A nanobody against Denitrovibrio FliJ

The target is the flagellar protein FliJ from Denitrovibrio: MKATTLYKYGKKVELAEEMYHQKVALLERQKKILNRLKTTQIIKTGWFQKKRQLELTERLQCKVDRNEIIVKKLLKLKDKYIEDFKYQREACGLIDHTFIDKFYEDKA

The starting nanobody, numbered sequentially along its chain: QVQLQESGGGLVQAGGSLRLSCAASGNIFDLLPMGWYRQAPGKEREFVAAISGAGRTKYADSVKGRFTISRDNAKNTVYLQMNSLKPEDTAVYYCASIFFDYWGQGTQVTVSS

Backbone model:
């Protein structure tokens, strides 16, 4: 196995790791905003402003629900790429994966 | 084909600080995850810290809050800042390429009480 091929598999792991953590961070920010919207009352506003806040809350809830699904899919993709990388490492005679497991271990 | 050169080790009093450097040569390790490992006499090599190509870090629990790993991609160099050193941090410290299992020669860190 050539070093450039093993490198390409490793970069896929790095990419999936970055995408996963970026999406987790986004999801956490969205959950915080959603919680504030659900707990904040607009008492002195008219019916249209209450309706608009409910619409915003519903739209954000949908984004949160979708992103929870995406986070789960990205974690599965990361795990798949790690296994592919380990397979390629073994083809190159690198059979001890302890440090890879420790570094890319699920943080959720 | 790839060489890792550690530097910055030495003797220091407990509570003191040291900064280790690891210069990587070769073009294929640009932006690769790099790690620091250590081995005390009579013990197995243990993980200390690692940094991804994108700059995400991970630390062993025993060094969390005291050690900081960083990288300078322009210099192809990885650093380990070690603060609040304890005698149990005494070991040979190795820089490593996590993807390829390349290791440096190690640098001795000795922390006296």

All structures here are computed, and every effect on binding is inferred from those models rather than measured.

Should L31D+L32F+T57I+F99A be adopted, the target is predicted to be held more tightly, so this variant becomes the incumbent. In CDR1, D31 forms a salt bridge with target K11, which leucine only grazed, and F32 extends its reach from target Y7 to G10, K11 and E14. In CDR3, A99 gives up most of the phenylalanine's packing but keeps target F85 and a backbone hydrogen bond to target R89. I57 makes no lasting contact. The charge pairing plausibly helps, although no replacement is tested alone.

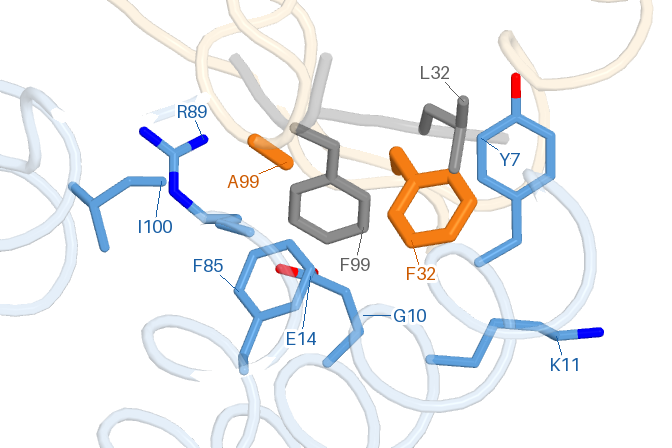
F99A and L32F near target Y7, K11 and F85, with old side chains gray, new ones orange and target residues blue. Only one of the repeated predictions is pictured each time, with dashes for its possible hydrogen bonds; the text counts only contacts that most of the models share.

If I98S+A99P+D101F+Y102F is made in CDR3, predicted binding goes down. The small, polar S98 loses isoleucine's contacts with target I100 and F103, and F101 cannot maintain aspartate's salt bridge to target R89. Binder P99 retains the alanine's contacts, while position 102 stays clear of the target.

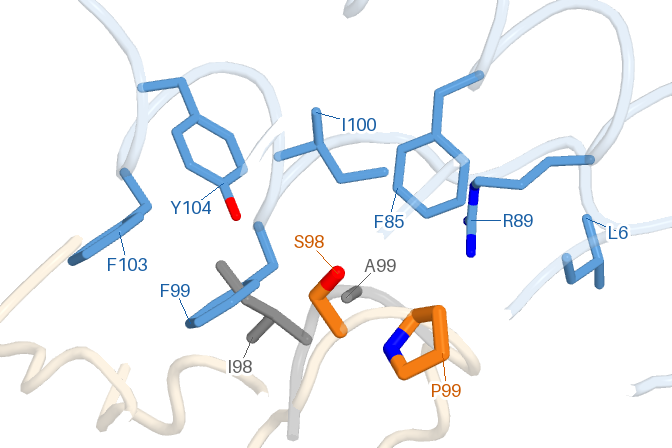
A99P and I98S near target F85, R89, I100 and F103.

The F32W+A54Y+R56Q+I98M variant is expected to bind far worse. The neutral Q56 in CDR2 forfeits salt bridges to target E17 and E18, and W32 leaves target K11 and E14 for F85. M98 also reaches target F85, while binder A99 and F100 lose it, suggesting that the larger side chains displace useful packing.

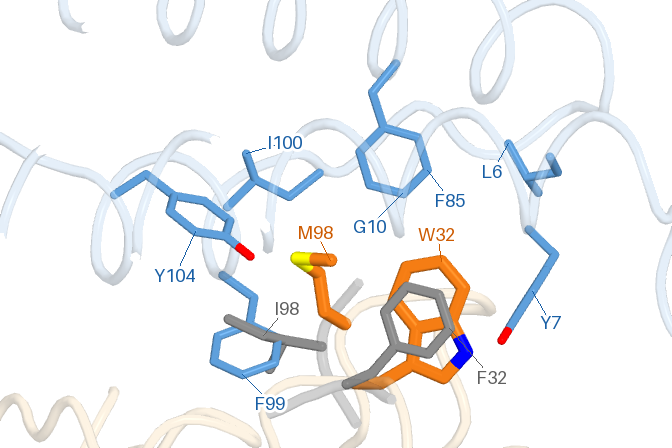
I98M and F32W near target Y7, G10, F85 and Y104.

For F32Q+K58L+F100L, the computed verdict is a loss. Q32 keeps target Y7 and G10 but not K11 or E14, and binder L100 lets go of target Y7. In CDR2, L58 rests against target K102 and F103 but lacks the amino group that bonded to the latter's backbone.

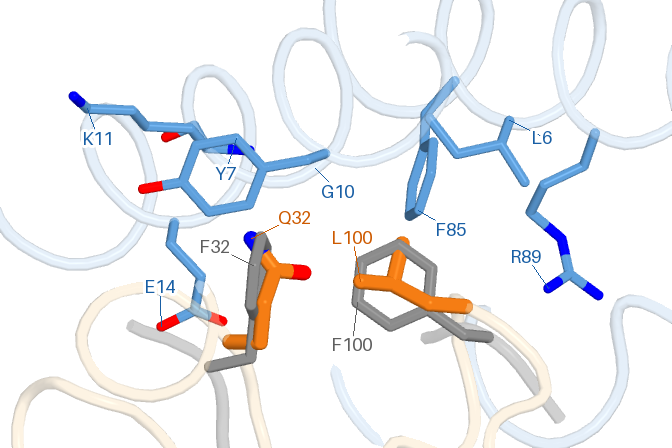
F100L and F32Q near target L6, Y7, G10 and F85.

With D31L+Y102R, the modelled grip on the target weakens. L31 lies against target Y7 instead of pairing with K11, and the neighbouring binder F32 loses target K11 and E14. Since binder position 102 has no steady contact in either form, the missing acid is the likelier cause.

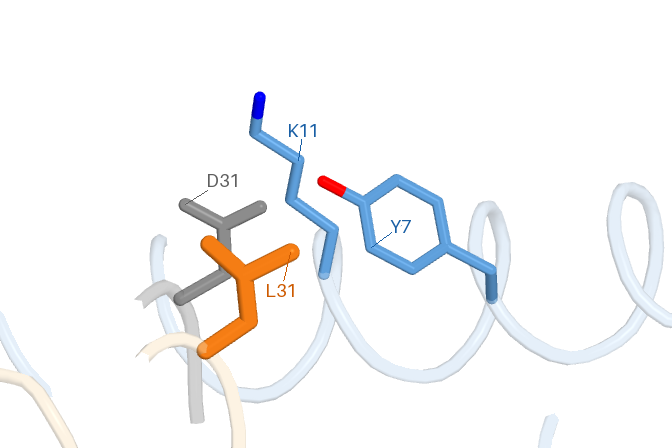
D31L near target Y7 and K11.

Making K58L+D101G+Y102R lowers predicted binding. L58 again trades a hydrogen bond for nonpolar contact, and G101, having no side chain, loses the salt bridge to target R89 and the packing against target L94. Binder R102 finds no partner to compensate.

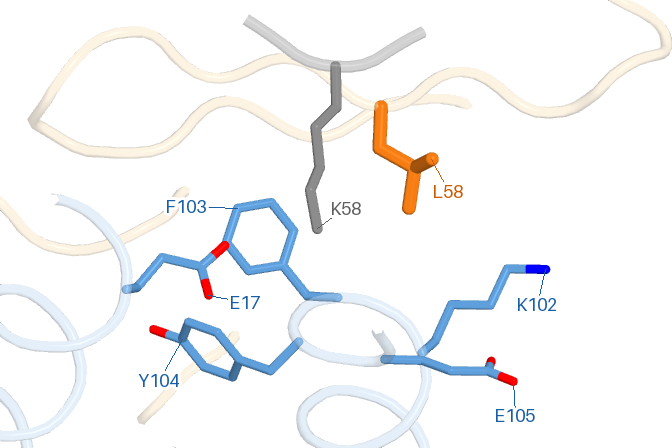
K58L near target K102 and F103.

The D31E+F32N+A54R+A99Y variant is modelled as a poorer binder. E31 preserves the bridge to target K11, but the smaller N32 touches only target Y7. R54 pairs with target E18 as binder R56 loses that partner, and Y99 adds hydrogen bonds to target G10 and Y104. New polar contacts evidently do not guarantee an improvement.

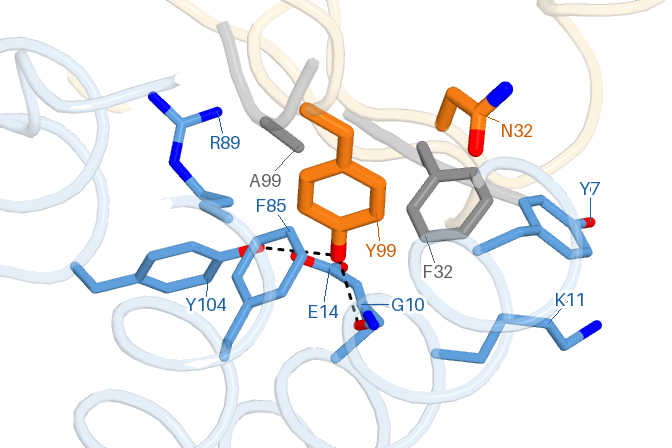
A99Y and F32N near target Y7, G10, F85 and Y104.

Evaluating D31L+F32Q+G53S returns a predicted loss. S53 in CDR2 bonds to target E14 through both backbone and hydroxyl, where glycine had no steady contact. However, L31 cannot pair with the charge of target K11, and Q32 only skims the helix that phenylalanine covered, which may outweigh the new bonds.

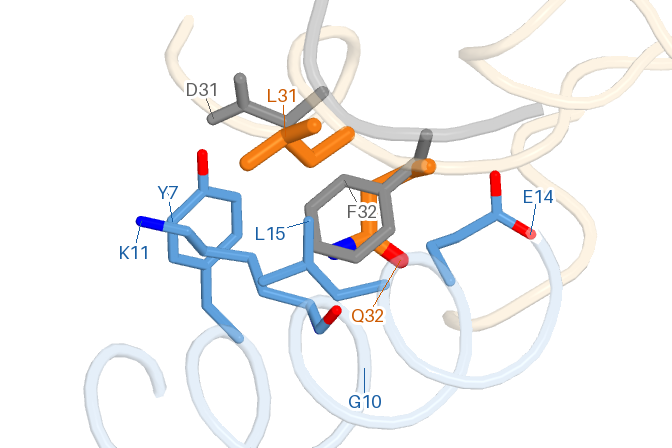
F32Q and D31L near target Y7, G10, K11 and E14.

Should D31V+A54I+A99Y+D101L be adopted, the target is expected to be held more weakly. Two binder acids become hydrophobic, removing the salt bridges to target K11 and R89, and neither V31 nor L101 packs appreciably in return. Despite their bulk, I54 and Y99 reach only what the alanines already did.

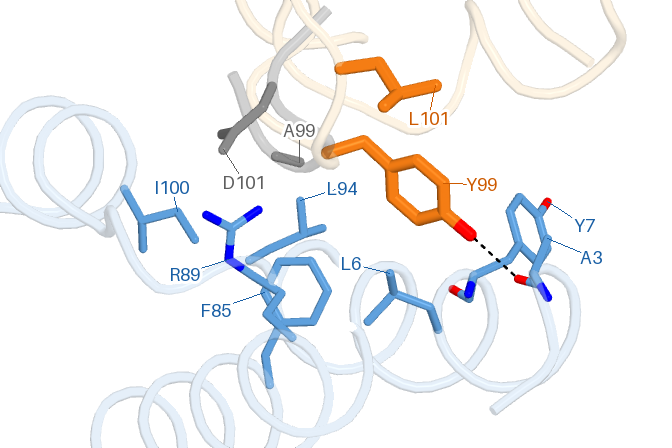
A99Y and D101L near target F85, R89 and L94.

If D30S+I98P is introduced, predicted binding goes up, and both replacements enter the incumbent. Binder position 30 makes no steady contact before or after. P98 keeps target F99 but releases I100 and F103, while binder P33 and A50 now also meet target F99. The contacts do not readily explain the gain; proline may stiffen CDR3 in a suitable shape.

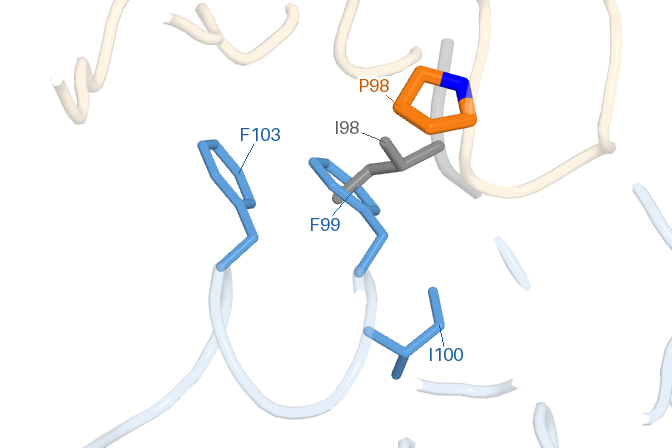
I98P near target F99, I100 and F103.

The P33G+P98V+Y102K variant is predicted to bind much worse. V98 recovers target I100 and F103, but G33 in CDR1 loses nearly all of proline's packing against target E14, F99 and F103. Binder K102 drops a hydrogen bond that the incumbent's tyrosine makes to target Y7. Removing two prolines may also loosen both loops.

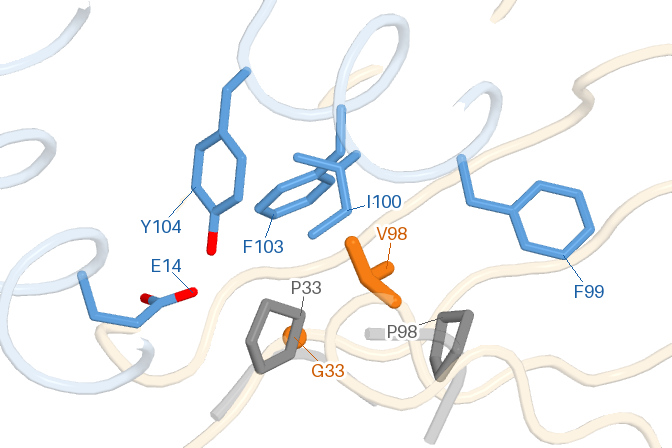
P98V and P33G near target E14, F99 and F103.

For F32Q+G53S+F100L, the computed verdict is a gain, and the variant becomes the incumbent. Q32 gives up target K11 but hydrogen-bonds to the backbone of target Y7. S53 adds a hydroxyl bond to target E14, and binder L100 retains target L6 and F85 while leaving Y7. Each replacement appeared earlier in a losing variant, so its value seems to depend on its companions, here including D31, K58 and P98.

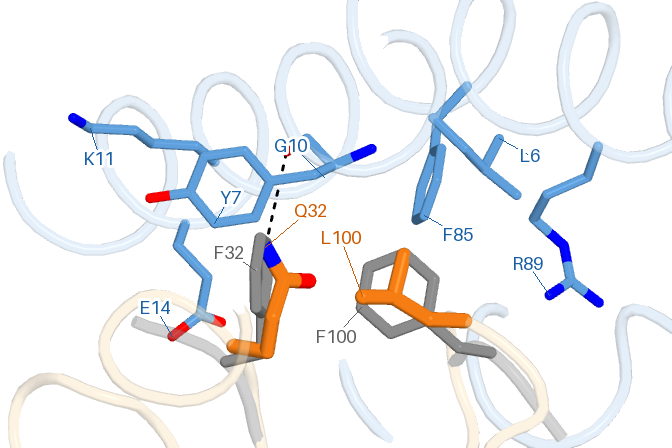
F100L and F32Q near target L6, Y7, G10 and F85.

With D31L+Q32L+A54V+P98I, the modelled hold is far weaker. The leucines cannot reproduce CDR1's salt bridge to target K11 or its hydrogen bonds to target Y7. V54 and I98 keep their predecessors' partners, although binder L100 slips off target F85. This part of the target appears to need more than hydrophobic contact.

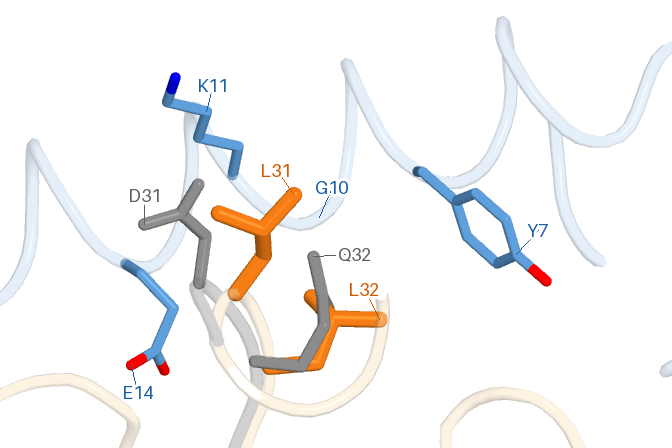
D31L and Q32L near target Y7, G10 and K11.

Making Q32A+S52A+P98G sends predicted binding down sharply. A32 loses its hold on target Y7 and G10, and G98 merely brushes target F99, though A52 still meets target F103. The nanobody shifts on the target, and binder S53 loses both bonds to target E14, so the damage extends beyond the replaced residues.

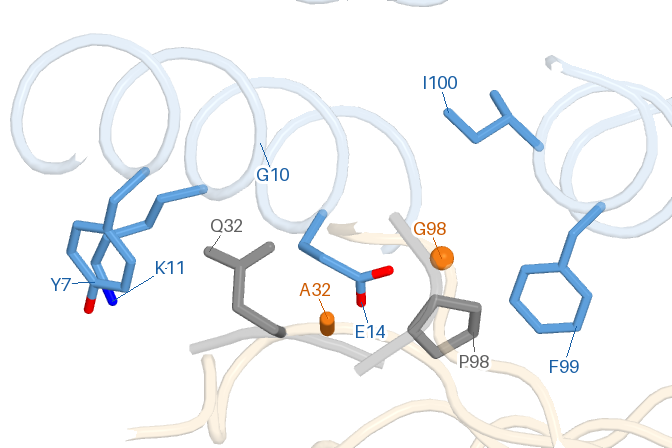
P98G and Q32A near target Y7, G10 and F99.

The S52F+S53H+P98L+L100F variant is expected to bind much more weakly. Binder F52, L98 and F100 each find new partners, but H53 keeps only the backbone bond to target E14, and binder F100 exchanges target F85 for Y7. Binder Q32 also loses its bond to target Y7, perhaps because the added bulk alters how the loops sit.

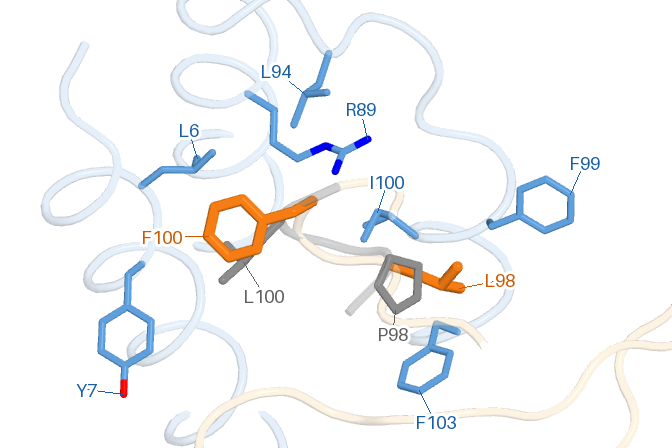
L100F and P98L near target L6, Y7, F99 and F103.

Evaluating P98A+D101A gives a large predicted loss. Locally little seems amiss, since A98 gains target F85, I100 and a backbone bond to R89, and A101 still touches target L94. In CDR1, however, D31 loses target K11 and Q32 its bond to target Y7. This is consistent with CDR3 helping to position the rest of the interface.

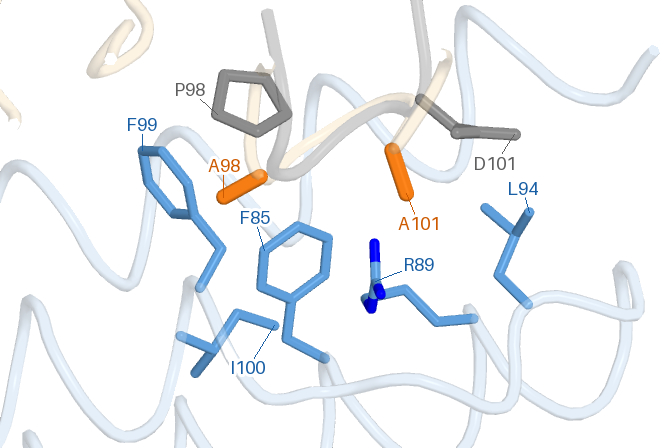
P98A and D101A near target F85, R89, L94 and I100.

Should N27L+D31E+P33I+A50I be adopted, the predicted hold is far weaker, and the complex can no longer be modelled with confidence. Binder P33 and A50 both lay against target F99 and F103, so two isoleucines may overfill that space. Without a reliable structure, the parts played by these and by L27 and E31 remain uncertain.

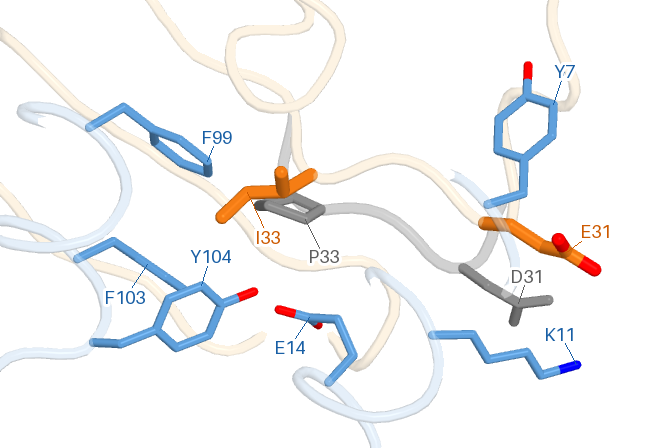
P33I and D31E near target K11, F99 and F103, in an uncertain model.

If I51L+A54P is made in CDR2, predicted binding goes down. L51 grazes target F103 as isoleucine did, and P54 meets target E18 as alanine did. The unchanged contacts offer no explanation, though proline could strain this loop.

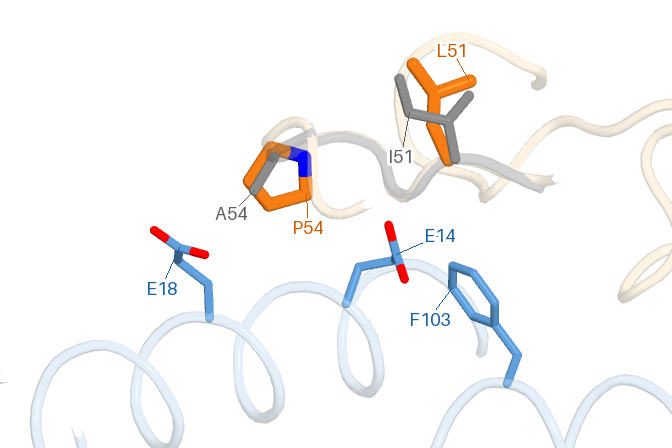
A54P and I51L near target E14, E18 and F103.

The best design is therefore the incumbent from the twelfth step, carrying D30S+L31D+L32Q+G53S+T57I+I98P+F99A+F100L. Its interface is modelled confidently, and it is predicted to bind far better than the starting nanobody.

Its sequence is: QVQLQESGGGLVQAGGSLRLSCAASGNIFSDQPMGWYRQAPGKEREFVAAISSAGRIKYADSVKGRFTISRDNAKNTVYLQMNSLKPEDTAVYYCASPALDYWGQGTQVTVSS

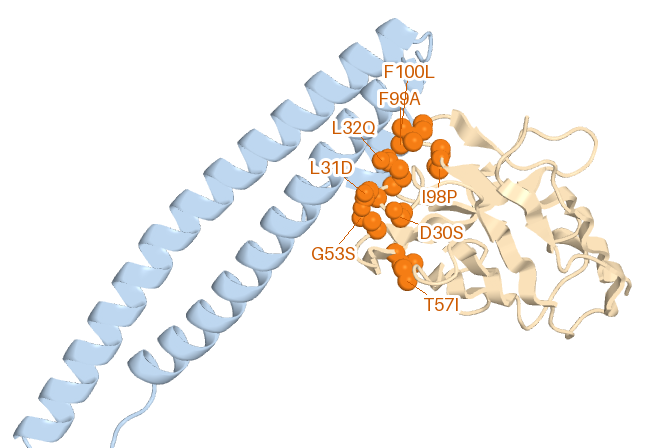
The final complex, with the target pale blue, the binder pale orange and side chains that differ from the start as orange spheres.

The predictions favor polar side chains along the target helix running from Y7 to H21. These are an aspartate at binder position 31 for target K11, a glutamine at 32 for the Y7 backbone, a serine at 53 for E14, and an arginine at 56 for E17 and H21. Against target F99 and F103 they favor compact binder residues, namely P33, A50, S52 and P98, with K58 bonding to the nearby target backbone. Binder A99 and L100 cover target F85, with L100 also reaching L6 and D101 resting on L94.

The models disfavor hydrophobic residues at binder position 31, extra bulk around the target's phenylalanines, and removal of the proline at 33 or 98. Because every step combines replacements, these preferences are best read as belonging to the set as a whole.